User: The target is TsaE, a tRNA threonylcarbamoyladenosine biosynthesis protein from Synergistaceae: MRLLKSCVNSFSIISESQDDTFAAGRALGEALYPGLLALLKGGLGMGKTRFVQGIGGAVGYDRVKSPTFVIMNEYDAAVPFLHVDLYRLESEEEIDALGIEEYLDDGFAAAVEWAERWSERPEDRVEIEFLPVPGDEDARVLVFEAFGEKETELLALVKRALFPGKDE

The starting design is an 82-residue minibinder: SAEEDAKKTTAQLIEIAKKELRKLNAEAKAKGLAQMTDKLIEEYAELGVFAYRELQADNPPTVQELKDMLRILHEAFVAKNQ

Folding the sequences together gives this model.
Amino acid sequence: MRLLKSCVNSFSIISESQDDTFAAGRALGEALYPGLLALLKGGLGMGKTRFVQGIGGAVGYDRVKSPTFVIMNEYDAAVPFLHVDLYRLESEEEIDALGIEEYLDDGFAAAVEWAERWSERPEDRVEIEFLPVPGDEDARVLVFEAFGEKETELLALVKRALFPGKDE
Amino acid sequence: SAEEDAKKTTAQLIEIAKKELRKLNAEAKAKGLAQMTDKLIEEYAELGVFAYRELQADNPPTVQELKDMLRILHEAFVAKNQ
């Protein structure tokens, strides 16, 4: 895992393996707070679910499953955690019907896969975009961006956990 | 300067990135290390510029910062293909 670029409210990394992607997810999971919204963007098979498995590992769940068919899975933890996959939803009305914002108001943190489908999303959020690395099926570029003060602080914690010391 | 670099178009940055990757390829060749093809140079240049510029609009890259990112990406390529 390597740091590519670091800014106040964003940073990017190269994840060289599924284990790096899991570790990045774990670092976010260790810093969860009530009401955190993490939006995961990227194509099929880019490692979004592996990232969420890392979140699950941090909160004591070692078998996080893709919620593609059931759309939402809830995980009971100190900060309760919602895993959502919007792949099968085709409209804002269907997304609104899930009640994700109500879960956030109730103190859940949420990770939402295929978040590109959600245009009327909350303003305060973290976005993680998963980009393929040409010629390397195992590697990804992950781009983290924070929208909000708490989210900026969260990304600073995540970056520090992944790159202890002065790797910026 | 960061002000002059911020005025560059995506296409201009991609051309700069391709030139940097060709330079890094030549350095790797001198050491007997793996080489990016012309197709990979194009794709990595697009990845580097996209990953920095379009997802980090509040802090667009200087040309030097883009070159630094491309070096890291090229090193990862070389390590994978040794």
């Amino acid at each position: 895992m390597r740091l590519l670029k670091s800014c106040v409210n964003s940073f990017s990394i190269i994840s060289e393996s599924q284990d790096d992607t899991f570790a990045a997810g774990r670092a976010l999971g260790e810093a969860l707070y009530p009401g955190l919204l993490a939006l995961l963007k990227g194509g099929l098979g880019m490692g979004k679910t592996r990232f969420v498995q890392g979140i699950g590992g941090a909160v004591g769940y070692d078998r996080v499953k893709s919620p593609t068919f059931v759309i939402m899975n809830e995980y009971d933890a100190a900060v309760p955690f919602l895993h959502v996959d919007l792949y099968r939803l085709e409209s804002e009305e269907e997304i609104d019907a899930l009640g994700i914002e109500e879960y956030l108001d109730d103190g859940f943190a949420a990770a939402v896969e295929w978040a590109e489908r959600w245009s009327e999303r909350p303003e305060d959020r973290v976005e993680i975009e998963f980009l393929p690395v040409p010629g390397d099926e195992d590697a990804r570029v992950l781009v983290f961006e924070a929208f909000g003060e708490k989210e900026t602080e969260l990304l600073a914690l995540v970056k520090r956990a992944l790159f202890p010391g002065k790797d910026e | 300067s960061a002000e002059e670099d911020a005025k560059k178009t995506t296409a201009q940055l991609i051309e700069i990135a391709k030139k940097e990757l060709r330079k890094l390829n030549a350095e790797a060749k001198a050491k007997g290390l793996a080489q990016m093809t012309d197709k990979l140079i194009e794709e990595y240049a697009e990845l580097g510029v996209f990953a920095y510029r379009e997802l980090q609009a509040d802090n667009p890259p200087t040309v030097q910062e883009l070159k630094d990112m491309l070096r890291i990406l090229h090193e990862a390529f070389v390590a994978k293909n040794q």

Where do they meet?

Expert: Binder helices 3 and 4 lie against the target's strands and adjoining loops. Helix 3 covers target L131, V133, P134, V141 and V143. Helix 4 covers target L4 and I14 and forms salt bridges with R2, K5, D136 and D138. All structures and binding effects here are computed, with nothing measured in an assay.

User: Could L73M cost the binder some of its grip on the target?

Expert: Yes, the predicted grip loosens sharply. In helix 4, L73 rests on target L4 and I14. The methionine candidate cannot be placed reliably, which suggests that this hydrophobic patch needs leucine's branched shape.

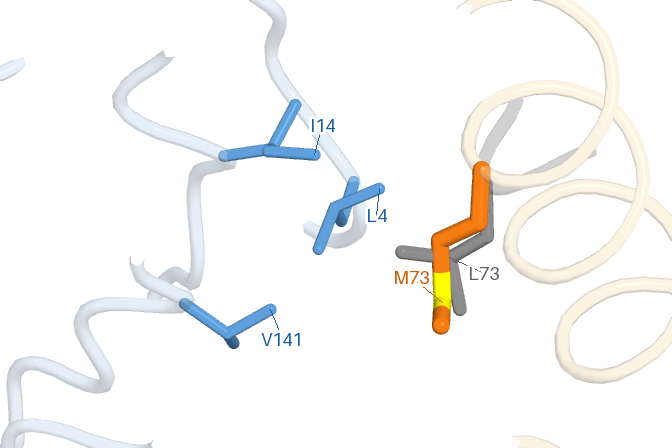
L73M overlaid on the earlier pose, with the old side chain gray, the new one orange, and target L4, I14 and V141 blue. In every panel, a dashed line is a polar contact in that particular model; a bond that most other predictions lack is treated as absent in the text.

User: What does L40V do to affinity?

Expert: It lowers the predicted affinity. L40, in helix 3, leans on target P134, while the shorter valine makes no lasting contact, probably for lack of reach. Binder Y44 also loses its hydrogen bond to the P134 backbone, although the backbone of binder Q56 gains one to target E145.

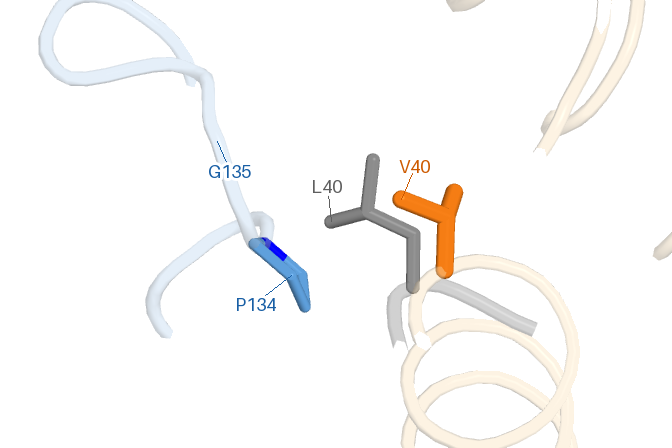
L40V beside target P134 and G135.

User: Does K80R tend to improve or spoil binding?

Expert: It is predicted to spoil it badly. K80, in helix 4, forms salt bridges with target loop residues D136 and D138. Arginine keeps the charge, yet the candidate has no dependable pose. Its bulkier tip may fit poorly, but no contacts confirm that.

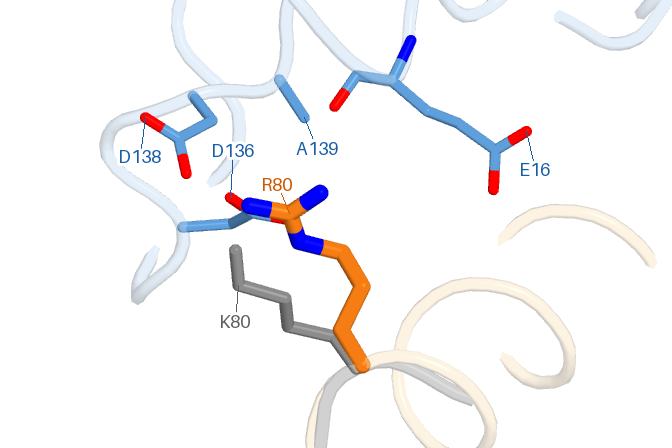
K80R on the earlier pose, with target E16, D136, D138 and A139.

User: True or false: with E65L, the binder no longer binds as well as the running best.

Expert: True, it is expected to bind far less well. E65, in helix 4, lies against target K5 and pairs with its charge. Leucine cannot form that salt bridge, which may be why this candidate's placement is uncertain.

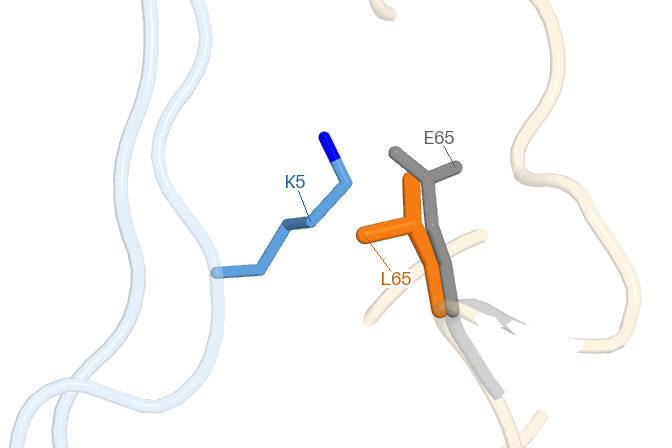
L65 from the E65L edit on the earlier pose, beside target K5.

User: Any binding penalty from L47A?

Expert: Yes, a large predicted penalty. From helix 3, L47 nestles among target L131, V133 and V141. Alanine probably leaves that hydrophobic patch uncovered, and no convincing pose emerges.

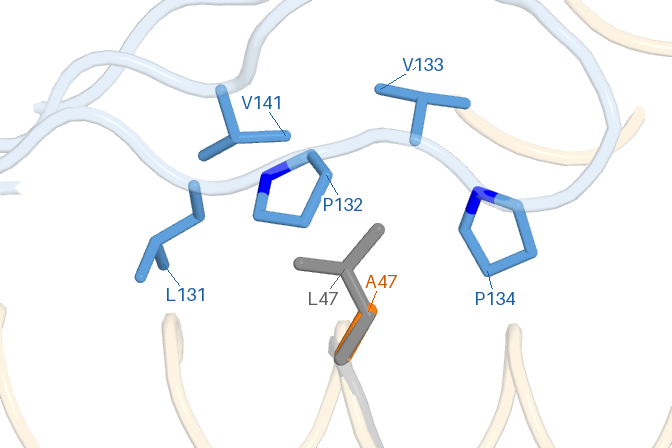
L47A on the earlier pose, with target L131, P132, V133, P134 and V141.

User: Is E65M predicted to improve on the running best?

Expert: No, it is a long step backward, with no trustworthy pose. Methionine is long and flexible like glutamate but uncharged, so the loss again points to the attraction to target K5.

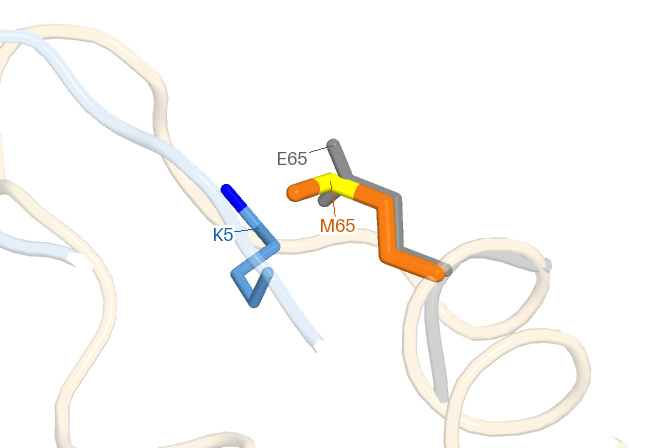
E65M on the earlier pose, next to target K5.

User: Could D58R cost the binder some grip?

Expert: No, the modelled grip tightens greatly. At the end of helix 3, D58 only grazes target N9. Arginine extends over target E145 and F147, forming a salt bridge with E145 and a hydrogen bond to the A146 backbone. Its reach and hydrogen-bonding tip probably both help.

Binder L55 and Q56 also gain contact with target L131 and V143, respectively, and binder N59 hydrogen-bonds to target N9, though binder E65 loses its salt bridge. This candidate replaces the start as the running best.

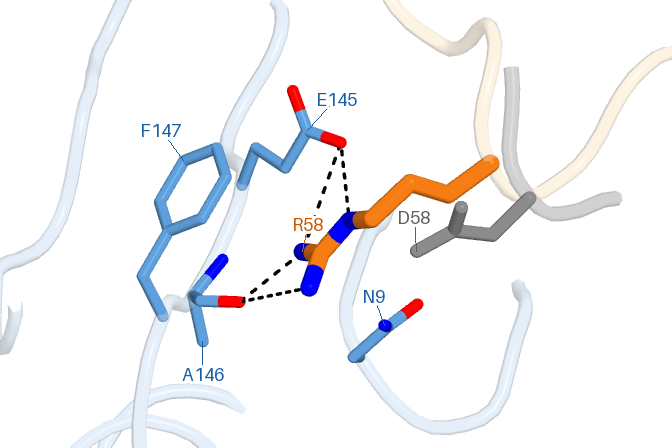
D58R with target N9, E145, A146 and F147.

User: What does adding A51V do to affinity?

Expert: It raises the computed affinity. A51, in helix 3, only skims target L131, V141 and V143. Valine settles against V143, plausibly filling a small hydrophobic gap. Binder E65 regains its salt bridge, binder L55 shifts from target E129 and L131 to K5, and binder Y52 leaves K5. Binder E54 comes near the like-charged target E129. The running best is now D58R+A51V.

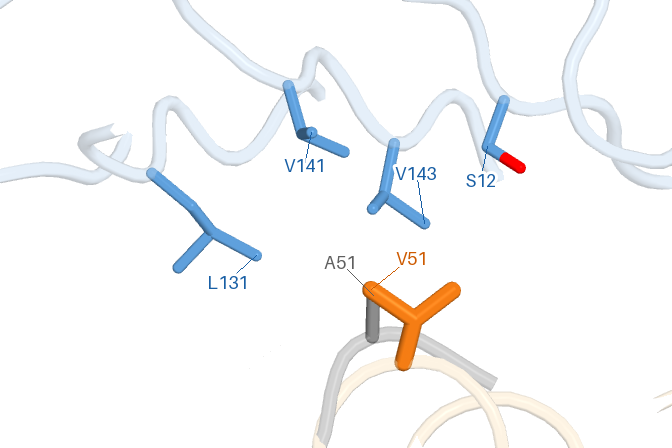
A51V among target S12, L131, V141 and V143.

User: Does F50Y tend to improve or spoil binding?

Expert: It seems to do neither in the predictions. F50, in helix 3, lies against target E129 and L131. Tyrosine keeps those contacts and adds a hydrogen bond to E129, perhaps only repaying the cost of taking polar groups out of water. F50 stays.

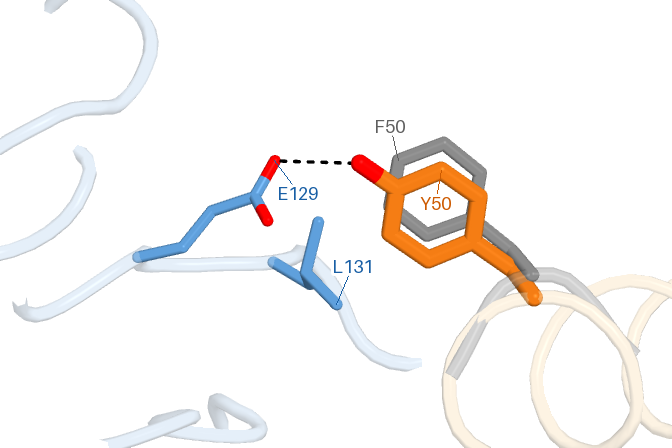
F50Y beside target E129 and L131.

User: True or false: E65D binds less well than the running best.

Expert: False, it is predicted to bind about as well. The shorter aspartate keeps the salt bridge to target K5 and rests against it. Given the leucine and methionine results, charge appears to matter more than length here. The edit is not carried forward.

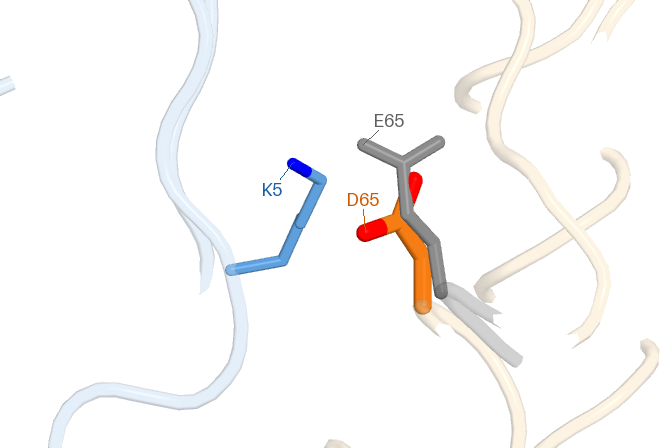
E65D next to target K5.

User: Any binding penalty from L73A?

Expert: Yes, a heavy one is predicted, and the pose becomes unreliable. Alanine is presumably too small to cover target L4 and I14 as leucine does. Since methionine also fares badly, both size and shape seem to count.

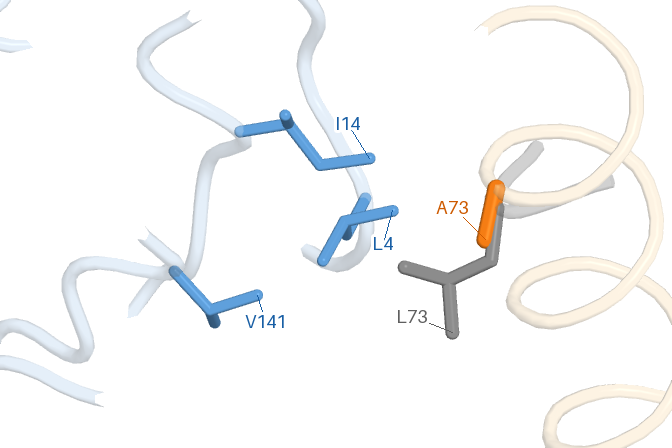
L73A with target L4, I14 and V141.

User: Is L40Q predicted to be an improvement?

Expert: No, a step backward. Like valine, glutamine fails to hold leucine's contact with target P134. It is longer than valine, but its polar amide may prefer water to the proline ring.

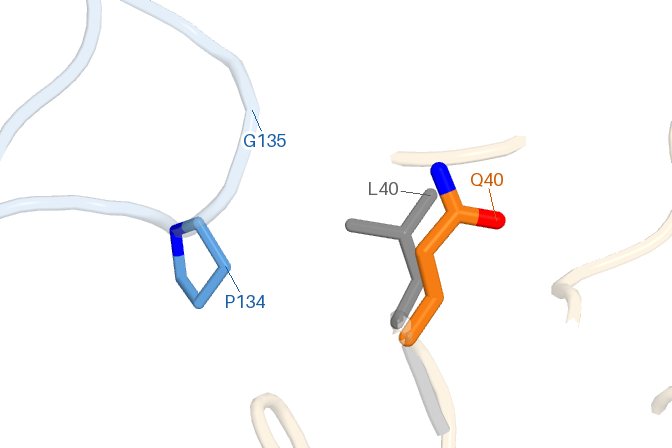
L40Q near target P134 and G135.

User: Could E54N cost the binder some grip?

Expert: Yes, the predicted grip loosens. E54, in helix 3, sits near target E129 and E145, which share its negative charge. Asparagine removes that repulsion but hardly reaches either, and binder N59 loses its hydrogen bond to target N9. That loss may outweigh any relief.

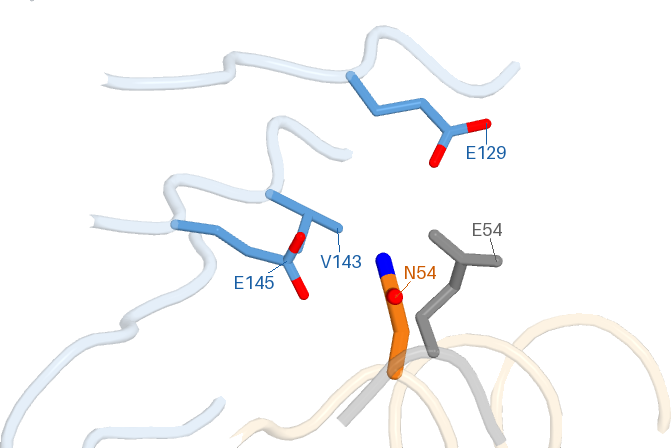
E54N with target E129, V143 and E145.

User: What does E43R do to affinity?

Expert: It lowers the expected affinity steeply. Glutamate and arginine both lie against target P134 from helix 3, so the contacts do not explain the cost of this charge reversal.

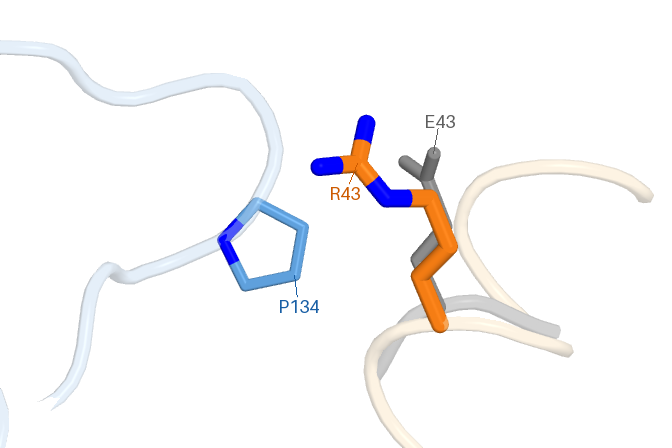
E43R beside target P134.

User: Does P61L tend to improve or spoil binding?

Expert: It is predicted to improve it. P61, in the loop between helices 3 and 4, brushes target K5. Leucine brushes both K5 and C7, while binder R58 loses its salt bridge to target E145. These contacts hardly account for the gain, though replacing a rigid proline may let the loop settle differently. The running best becomes D58R+A51V+P61L.

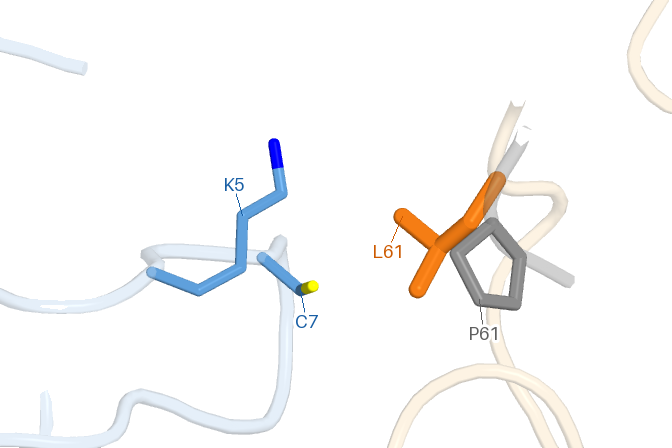
P61L near target K5 and C7.

User: True or false: with E54K, binding falls below that of the running best.

Expert: False, computed binding is about the same. Glutamate faces a like charge at target E129, whereas lysine forms salt bridges with E129 and E145 and lies along V143. Surface salt bridges often add little because water competes for the charges, which may apply here. E54 stays.

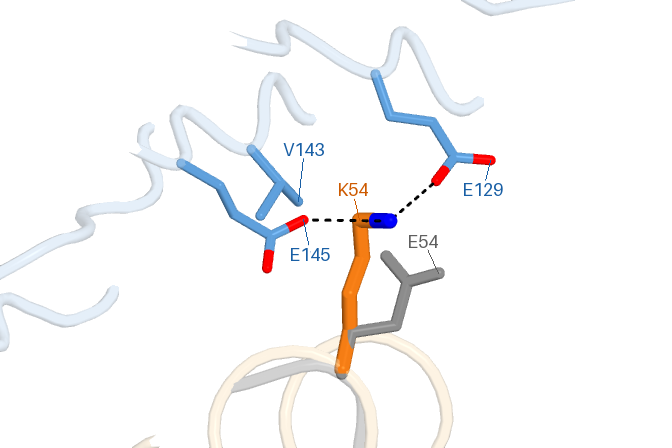
E54K with target E129, V143 and E145.

User: Any binding penalty from L40R?

Expert: None is predicted, and no bonus either, so L40 stays. Arginine keeps the contact with target P134, perhaps through its hydrocarbon stem. Binder Y44 loses its hydrogen bond to the P134 backbone, as it does with L40V, so the valine and glutamine penalties more likely reflect lost packing.

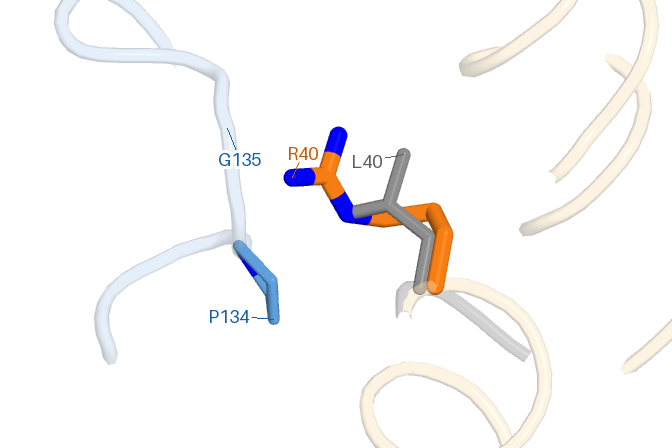
L40R beside target P134 and G135.

User: Is K80N predicted to improve on the running best?

Expert: No, it is roughly equal, and K80 stays. Asparagine trades the salt bridges with target D136 and D138 for a hydrogen bond to D136. Positive charge therefore seems dispensable in this design. K80R belongs to the weaker starting design, so the two are not directly comparable.

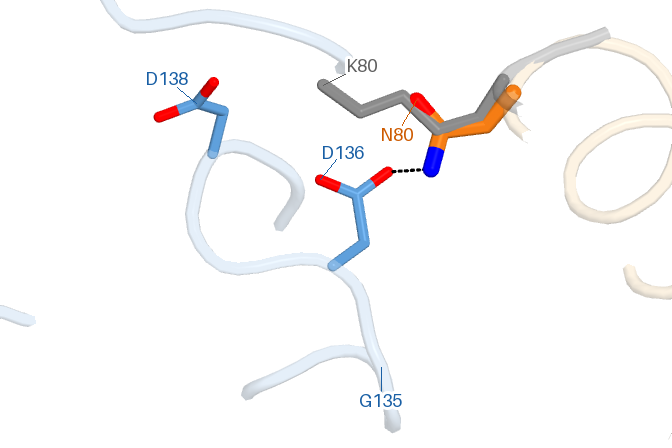
K80N with target G135, D136 and D138.

User: Which candidate is best overall?

Expert: D58R+A51V+P61L, which is predicted to bind far better than the start and has a confidently modelled interface. Its sequence is: SAEEDAKKTTAQLIEIAKKELRKLNAEAKAKGLAQMTDKLIEEYAELGVFVYRELQARNPLTVQELKDMLRILHEAFVAKNQ

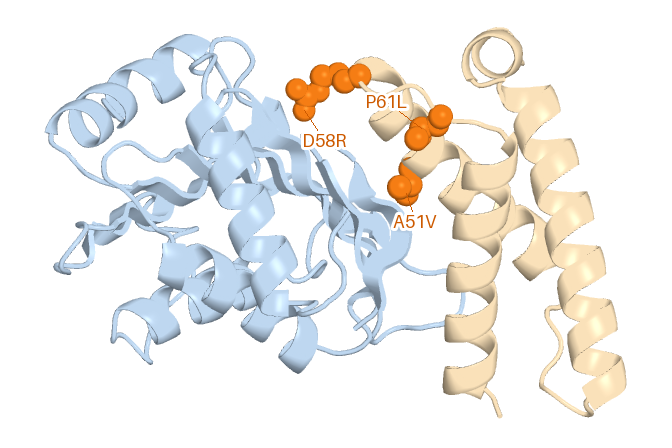
The final complex, with the target pale blue, the binder pale orange, and side chains that differ from the start as orange spheres.

User: What does this target want from a binder?

Expert: The predictions favor a closely fitted hydrophobic center: binder L47 on target L131 and V141, binder L73 on target L4 and I14, and binder V51 on target V143. Binder Y44, M69 and I72 also line the interface, though no edit tests them.

Around that center, they favor arginine at binder position 58, reaching target F147 and the A146 backbone, and an acidic residue at 65, facing target K5. Position 40 needs to stay against target P134, as leucine and arginine do, and leucine is preferred to proline at 61.

They argue against alanine at 47 or 73, methionine at 73, hydrophobic replacements at 65, valine or glutamine at 40, asparagine at 54, and arginine at 43 or, at least in the starting design, at 80. Extra polar bonds, such as those from Y50 or K54, are tolerated but do not by themselves improve predicted binding.